Interviewer: The target is a DUF5615 domain-containing protein from Cyanophyceae: MKLRFLIDEDCPLSLETLLKDKGHDVIHVKTSGHSGTKDPEIFIFAQKEQRIIISRDLGWSNIKNYPPNTHCGLIILRFPFEAISIEIRQALERFIDQVNLSEIIGATVIVDQNKFRIRKR

The starting nanobody, numbered sequentially along its chain, is: EVQLLESGGGEVQPGGSLRLSCAASGFTFDGPPMSWYRQAPGKQREWVSHILFQGLSNYAESVKGRFTISRDNAKNTLYLQMSSLRAEDTAVYYCARLDFEGNEPKIVWGQGTLVTVKP

Co-folded model of the target and the binder:
Amino acid sequence: MKLRFLIDEDCPLSLETLLKDKGHDVIHVKTSGHSGTKDPEIFIFAQKEQRIIISRDLGWSNIKNYPPNTHCGLIILRFPFEAISIEIRQALERFIDQVNLSEIIGATVIVDQNKFRIRKR
Amino acid sequence: EVQLLESGGGEVQPGGSLRLSCAASGFTFDGPPMSWYRQAPGKQREWVSHILFQGLSNYAESVKGRFTISRDNAKNTLYLQMSSLRAEDTAVYYCARLDFEGNEPKIVWGQGTLVTVKP
Repeated sequence: MKLRFLIDEDCPLSLETLLKDKGHDVIHVKTSGHSGTKDPEIFIFAQKEQRIIISRDLGWSNIKNYPPNTHCGLIILRFPFEAISIEIRQALERFIDQVNLSEIIGATVIVDQNKFRIRKR
Repeated sequence: EVQLLESGGGEVQPGGSLRLSCAASGFTFDGPPMSWYRQAPGKQREWVSHILFQGLSNYAESVKGRFTISRDNAKNTLYLQMSSLRAEDTAVYYCARLDFEGNEPKIVWGQGTLVTVKP
């Protein structure tokens, strides 16, 4: 199954390569010419492009503002500041390899160092 | 400005079928998924299904294999084909879509259409 992703500016650039190597359509905010803003411009753009947002900004996890099943999907990478980019990449890779990809669509997903949680309600 | 209007509800026997429609207007951009929700008497509103602009769809486990969501993007109309209906499917069905009020995301709800499955 091929998904479409938008990787927020606060994420490692290597996540773009990771997801592209797994066969997905991926853009990163830094490499697509849009640095700076997260809401609502990035969100509207992602919905127009039918892209799942990947971000480190916990603001996306507020289900009152971003209810599950009303958007194309949100993956929040929740890591402490001392986490290095390879740890984040490996956690995202494990998540992508373990999940049924259709479960990401419309979901609010939190990925941290040891586990992930998927909220569809 | 933004309006969602459901129709097609009614009474049906168990095992029967209904097709719900939702006419949408007034949106300032395309793209967000459109969804069906339902609320049975005395229960919380629950998600039923959604469909993305490009047609990819997902379903709640309780309706998978029995309900089919579709959309006509040219007419801005959302559909829910319900089959093999059961008593637990009795509910008011709502369509919903995300929109923005200024910089704040907000869910736009329709008024609902009642589906009653009677023995």

Designer: All structures and binding outcomes here are computed predictions, not measurements.

Interviewer: If the binder carried D30E and L98F, would its binding get stronger?

Designer: No, it is predicted to weaken greatly, so the starting design remains the current lead. Binder Asp30 only grazes target Lys48, while Leu98 in CDR3 rests on target Phe43. A ring at 98 may crowd that spot, but the variant has no reliable pose to show it.

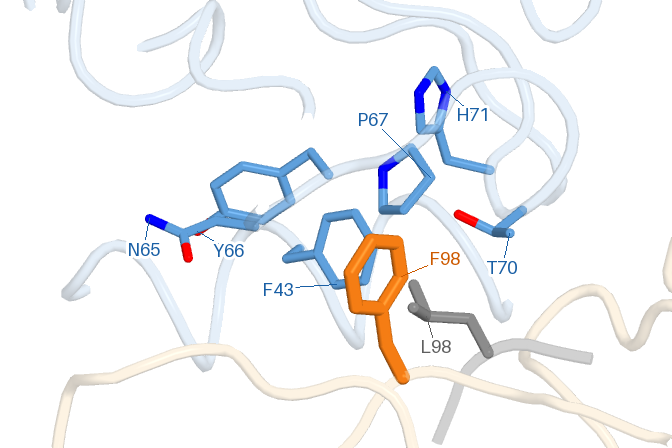
L98F near target Phe43, Tyr66 and Thr70, with the old side chain gray, the new one orange and target residues blue. These views use one predicted model apiece and draw its polar contacts as dashes; the discussion ignores those that don't recur across predictions.

Interviewer: Do L56F and P105E make the binder stickier?

Designer: No, far less sticky in the prediction, and both are dropped. Leu56 in CDR2 lies against target Ile105, and Pro105 in CDR3 against target Asn65 and Tyr66. The variant cannot be placed with confidence. Extra bulk at 56, or trading a rigid proline for a flexible acid, could be responsible.

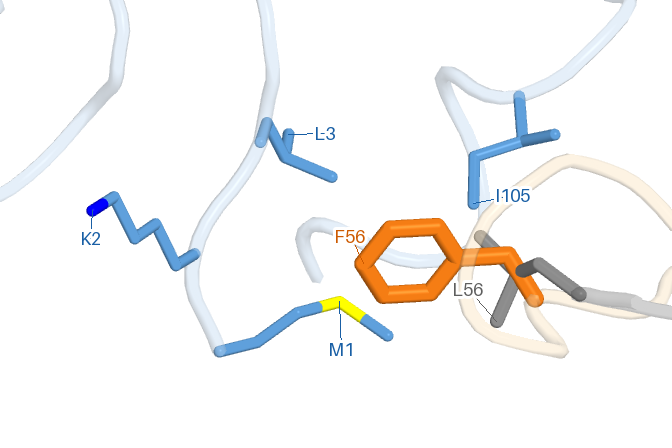
L56F beside target Met1, Leu3 and Ile105.

Interviewer: Would a variant with F29E and N58L be preferred over the current lead?

Designer: No, the lead is expected to bind far better. Its Phe29 in CDR1 covers target Ile44, and its Asn58 in CDR2 brushes target Ile105. With no dependable pose for the variant, the loss cannot be traced to either edit.

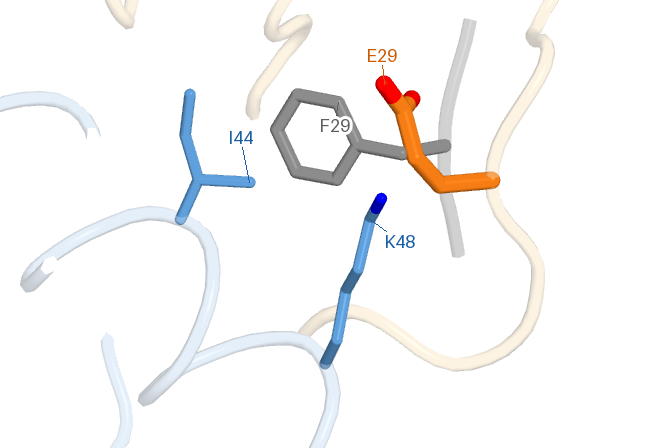
F29E with target Ile44 and Lys48.

Interviewer: Do L52R and L56I weaken or strengthen the grip?

Designer: They sharply weaken the predicted grip and are discarded. Both CDR2 leucines touch target Ile105, and no convincing pose emerges without them. That nonpolar patch may suit neither a charged arginine nor isoleucine's branching near the backbone.

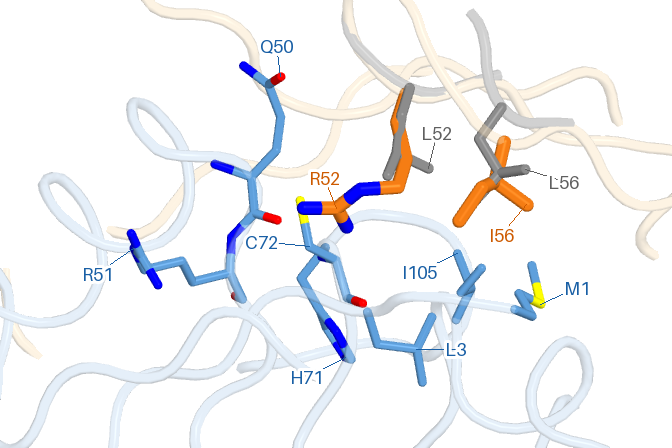
L52R and L56I laid onto the earlier pose, near target Gln50, Cys72 and Ile105.

Interviewer: With N103L and I107V, would binding get stronger?

Designer: Yes, predicted binding improves, and this becomes the current lead. In CDR3, Leu103 meets target Pro40 as asparagine did, plausibly a better match for that nonpolar ring. Binder Val107 keeps target Pro67 but gives up Thr70. Elsewhere, binder Gln54 gains a hydrogen bond to the target's Lys48 backbone, and binder Trp47 and Leu52 reach target Arg121 and Gln50, respectively, although binder Pro32 leaves target Gln47. Neither edit can be credited alone.

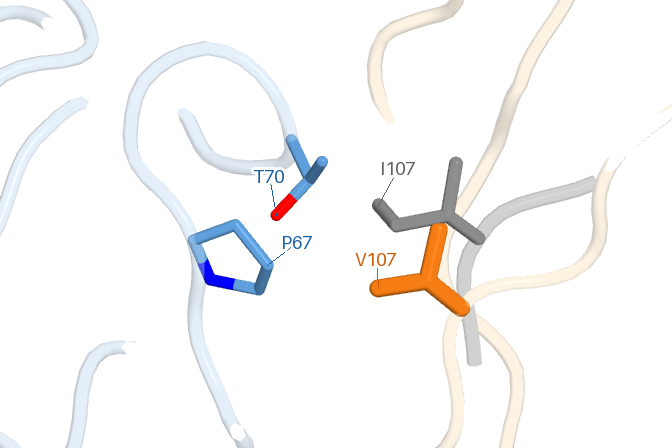
I107V beside target Pro67 and Thr70.

Interviewer: Do L56I, L98Y and K106L make it stickier?

Designer: No, it is modelled as much less sticky, so the lead stands. Binder Leu56 touches target Ile105, Lys106 in CDR3 has no lasting partner, and binder Leu98 nestles among target Phe43, Tyr66 and Thr70. The variant's placement is uncertain, but a second setback involving a ring at 98 suggests limited room there.

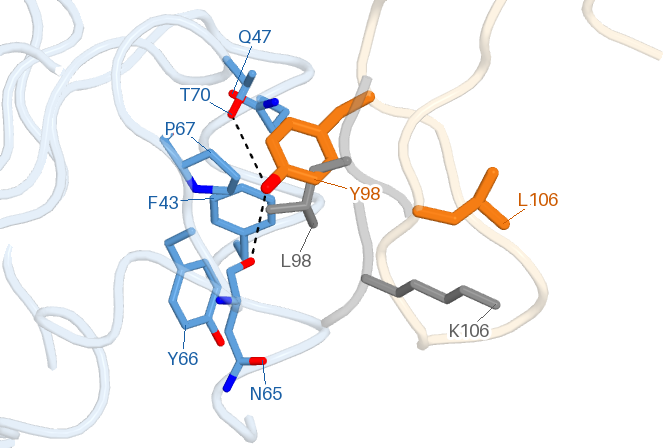
L98Y and K106L with target Phe43, Tyr66 and Thr70.

Interviewer: Would Q54Y with L56F be preferred for engaging the target?

Designer: No, the current lead has far better predicted binding. In CDR2, Tyr54 retains the contact and backbone hydrogen bond with target Gln50 but loses glutamine's bond to the target's Lys48 backbone. Binder residue 56 moves from target Ile105 to Met1. Either change could be costly.

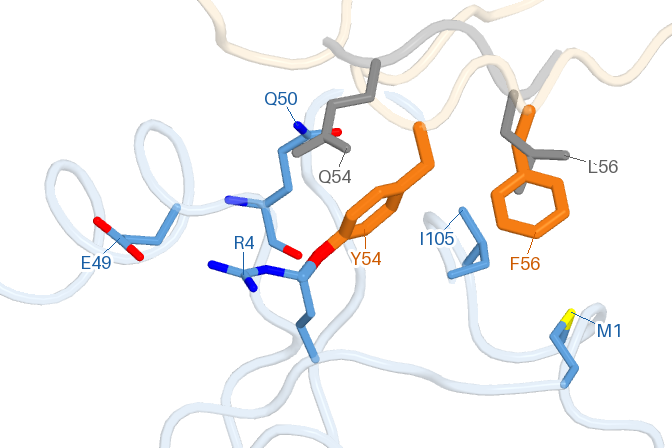
Q54Y and L56F near target Met1, Gln50 and Ile105, with the old binder laid onto the new pose.

Interviewer: Do F29V and N58E loosen or tighten the grip?

Designer: They loosen it greatly in the prediction, and neither is kept. The lead's Phe29 sits on target Ile44 and its Asn58 skims target Ile105, while the variant finds no trustworthy pose. This pair of positions has now fared badly with different chemistries, but their effects remain entangled.

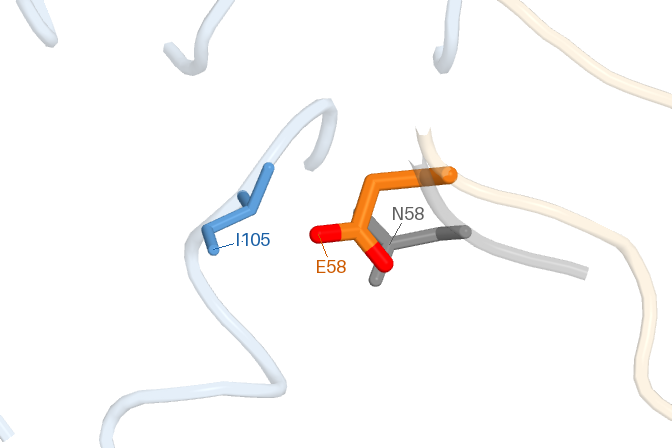
N58E beside target Ile105.

Interviewer: If it carried F53L, Q54L and L103N, would binding strengthen?

Designer: No, it is expected to weaken, leaving the lead unchanged. Residue 53 in CDR2 shifts from target Lys48 to Gln50, and binder Leu54 cannot make glutamine's side-chain hydrogen bond to the Lys48 backbone. Binder Asn103 still meets target Pro40, but is more polar. A new bond from binder His50 to the target's Asn69 backbone apparently does not compensate.

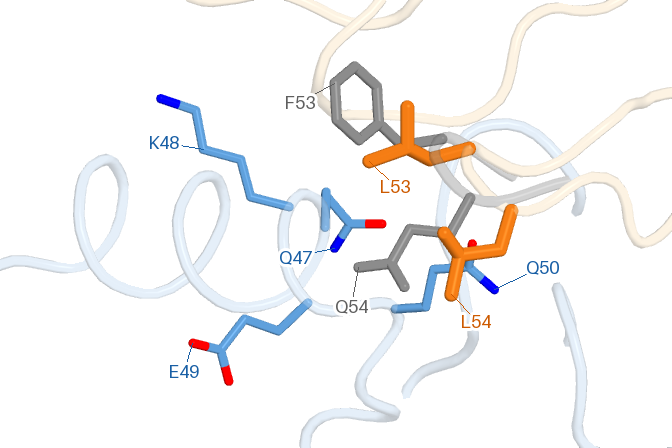
Q54L and F53L near target Lys48 and Gln50.

Interviewer: Do H50N and Y59E make the binder stickier?

Designer: No, predicted binding falls steeply, and both are set aside. His50 in CDR2 lies against target Asn69 and hydrogen-bonds to it, whereas the smaller asparagine hardly reaches it. Binder Glu59 loses tyrosine's faint touch on target Arg121. Binder Gln54 also loses its bond to target Lys48, so the disturbance may spread along the loop.

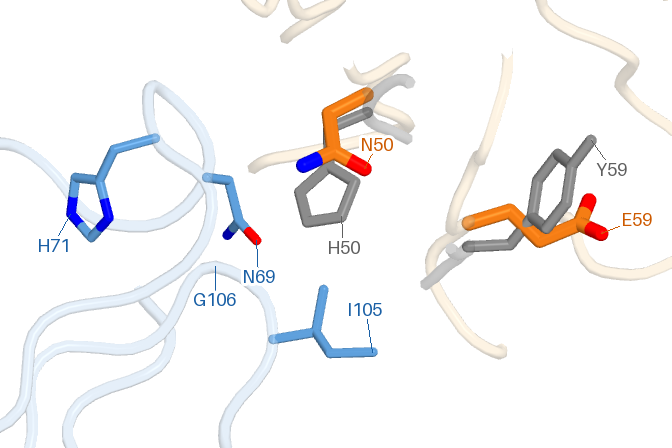
H50N and Y59E with target Asn69, His71 and Ile105.

Interviewer: Would P33Q, L52V and L56W together be preferred over the current lead?

Designer: No, the lead is computed to bind far better. Pro33 in CDR1 fits among target Gln47, Thr70, His71 and Cys72. Binder Leu52 meets target Gln50 and Cys72, and binder Leu56 meets target Ile105. Reshaping all three probably spoils the fit, though no reliable pose shows how.

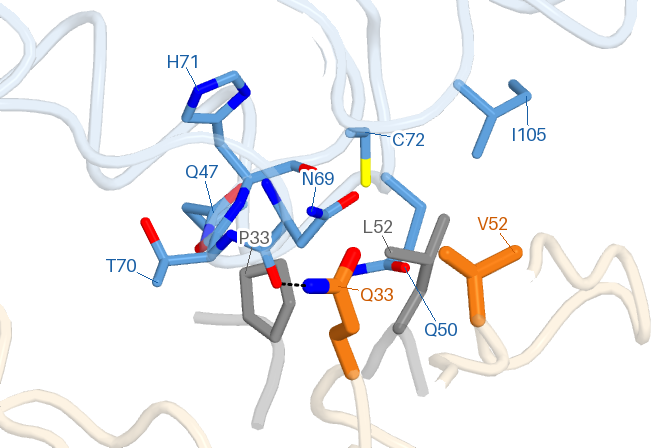
P33Q and L52V among target Gln47, Gln50, Thr70, His71 and Cys72.

Interviewer: Do F53Y, Q54N and L103D weaken or strengthen the hold?

Designer: They weaken the modelled hold, so the lead stays. Binder Tyr53 only skims target Lys48 and Gln50, and the shorter Asn54 loses glutamine's hydrogen bonds to those residues. Binder Asp103 scarcely reaches target Pro40, whose nonpolar ring is probably a poor partner for an acid.

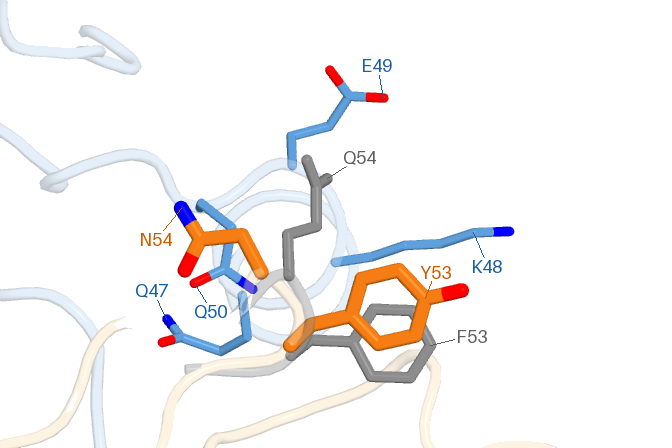
Q54N and F53Y beside target Lys48 and Gln50.

Interviewer: If the binder carried F29D and F53Y, would binding get stronger?

Designer: Yes, it is predicted to strengthen, making this the current lead. The pose shifts. Binder residue 29 leaves target Ile44 for Lys48, where opposite charges may help, and binder Tyr53 trades that lysine for a hydrogen bond from its own backbone to target Gln50. Binder Leu56, Phe100 and Leu103 gain target Met1, Gln47 and Glu41, respectively, while binder His50 releases target Asn69. F53Y also appears in the previous step, so its value may depend on the accompanying edits.

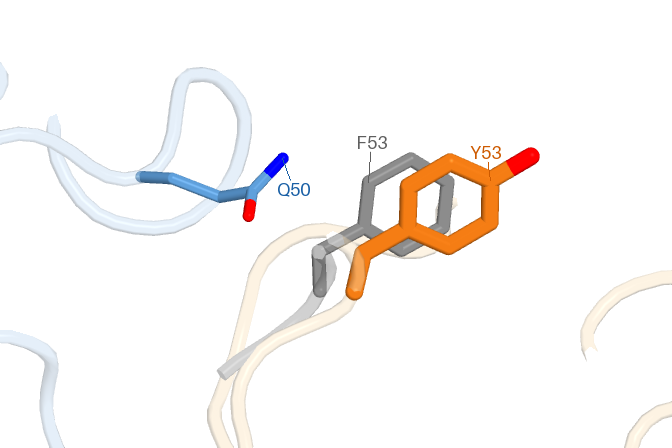
F53Y near target Gln50, with the old binder laid onto the new pose.

Interviewer: Do L52I and Q54S make it stickier?

Designer: No, less sticky by prediction, and neither carries forward. Binder Ile52 keeps target Ile105 and adds Cys72. Binder Ser54 bonds through its backbone to target Gln50, which glutamine only brushes in the lead. Binder Pro33 loses target Thr70, but binder His50 gains contacts, so the interface does not clearly explain the decline.

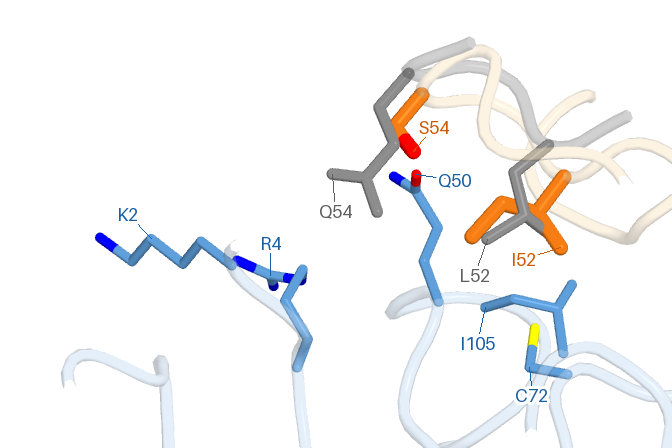
L52I and Q54S with target Gln50, Cys72 and Ile105.

Interviewer: Would the variant with G31Y and S57M be preferred?

Designer: No, the predictions strongly favor the current lead. Gly31 in CDR1 lightly touches target Gln47, Lys48, Gln50 and Cys72, and Ser57 in CDR2 grazes target Ser102. Tyrosine may not fit where glycine does, although the variant's pose is too uncertain to tell.

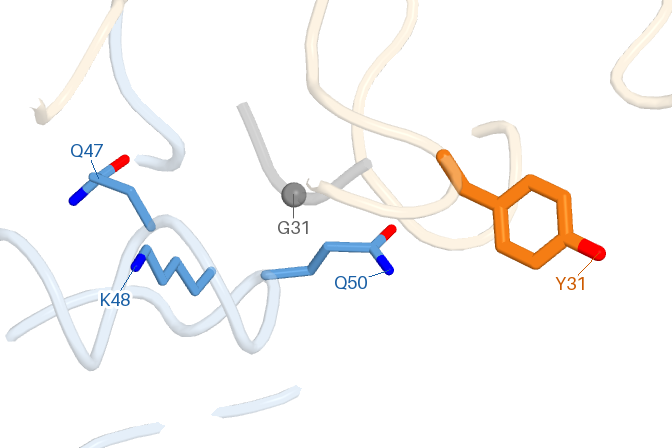
G31Y laid onto the earlier pose, near target Gln47, Lys48 and Gln50.

Interviewer: What do P32S, N58S and V107I do to the grip?

Designer: They weaken it greatly in the model and are dropped. Binder Ser58 gains hydrogen bonds to target Lys120 and the Ile105 backbone, and binder Ile107 keeps target Thr70. However, Ser32 in CDR1 nearly loses target Gln47, while binder Asp29, Pro33 and Leu56 lose target Lys48, Thr70 and Met1, respectively. Proline's rigidity may help hold CDR1 in place.

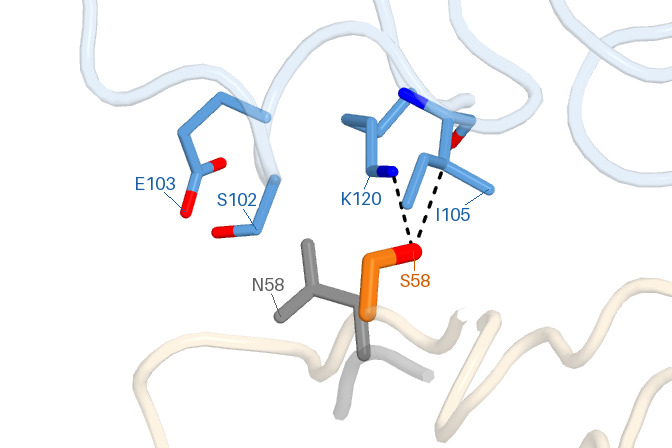
N58S among target Ser102, Glu103, Ile105 and Lys120.

Interviewer: With D29F, Q54D and L103D, would binding get stronger?

Designer: No, it is expected to be far weaker, so the lead holds. Binder Phe29 touches target Gln47 as well as Lys48, and binder residue 54 stays marginal. Binder Asp103 sits at target Pro40, giving up leucine's contacts with target Glu41 and Ile44. Lost nonpolar contact and repulsion from Glu41 are plausible causes.

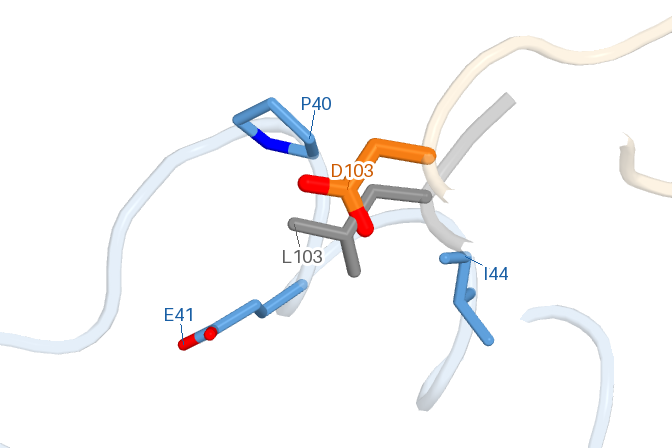
L103D near target Pro40, Glu41 and Ile44.

Interviewer: Do L56G, L103N and V107I make the binder stickier?

Designer: No, it is computed to be far less sticky, and none is retained. The pose shifts, and binder Gly56, lacking a side chain, loses target Met1. Binder residue 103 moves from target Glu41 and Ile44 to Pro40, and 107 from target Thr70 to Pro67. Binder His50 and Leu52 also leave target Ile105. The two replaced leucines may help anchor the lead's pose.

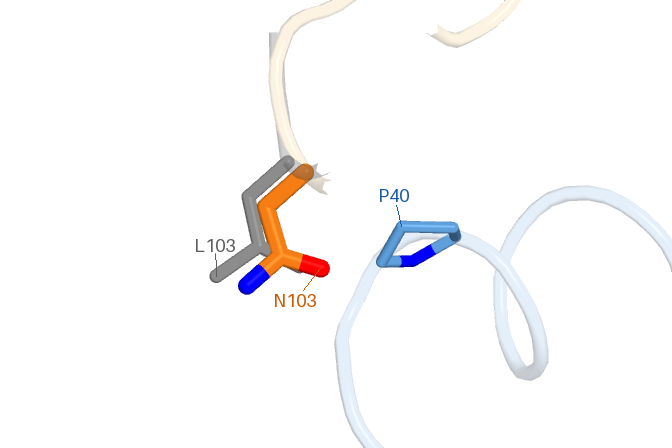
L103N beside target Pro40, with the old binder laid onto the new pose.

Interviewer: Would H50S, E101R and K106Y be preferred over the current lead?

Designer: Yes, this variant is predicted to bind better and takes the lead. Binder Ser50 gives up histidine's contact with target Ile105 and just brushes target Asn69. Binder Asn58 now rests on Ile105 and hydrogen-bonds to its backbone, while binder Leu52 adds target Cys72. The smaller serine may let CDR2 settle closer. Positions 101 and 106 in CDR3 have no persistent target contact before or after, but indirect contributions cannot be excluded.

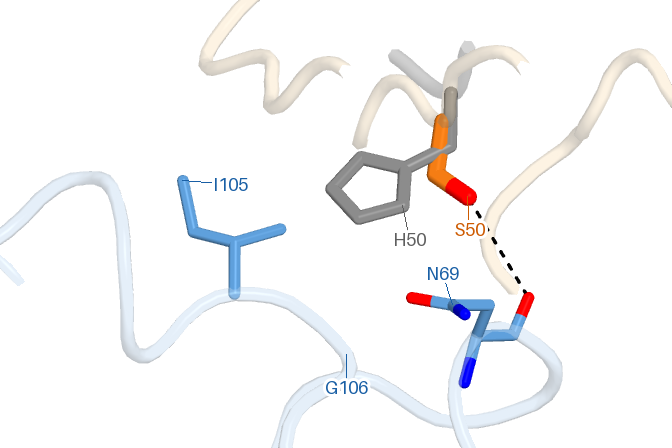
H50S with target Asn69, Ile105 and Gly106.

Interviewer: Which design is best overall?

Designer: That one, with far better predicted binding than the start. It carries F29D, H50S, F53Y, E101R, N103L, K106Y and I107V: EVQLLESGGGEVQPGGSLRLSCAASGFTDDGPPMSWYRQAPGKQREWVSSILYQGLSNYAESVKGRFTISRDNAKNTLYLQMSSLRAEDTAVYYCARLDFRGLEPYVVWGQGTLVTVKP

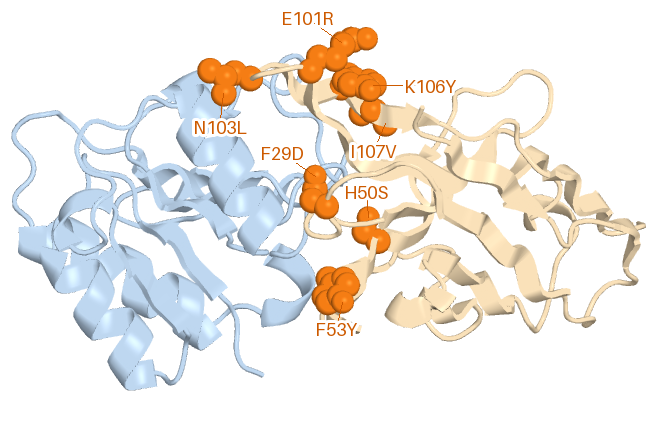
The whole final complex, with the target pale blue, the binder pale orange and side chains that differ from the start as orange spheres.

Interviewer: What does this target want from a binder?

Designer: The predictions favor a nonpolar CDR3 face, with Leu98, Phe100, Leu103 and Pro105 covering the target helix that bears Glu41, Phe43, Ile44 and Gln47. Compact binder residues, Pro33 and Val107, fit the target loop from Thr70 to Cys72. Nearby, binder Ser35 bonds to the target's Asn69 backbone, and framework Trp47 lies against target Asn69 and Lys120.

In CDR2 they favor Leu52 against target Cys72 and Ile105, Leu56 against target Met1, Tyr53 against target Gln50, and a small serine at 50. Polar residues complete the interface. Binder Asn58 bonds to target Lys120 and the backbones of Ser102 and Ile105, binder Asp29 meets target Lys48, and framework Lys64 forms a salt bridge with target Glu103, though close to the like-charged Lys120.

They disfavor designs with aromatic rings at binder positions 31 or 98, asparagine or aspartate in place of Leu103, or replacements for the binder's interface prolines, Leu52, Gln54, Leu56 or Asn58. Every step combines edits, so these preferences are inferred from patterns, and added hydrogen bonds alone do not guarantee better predicted binding.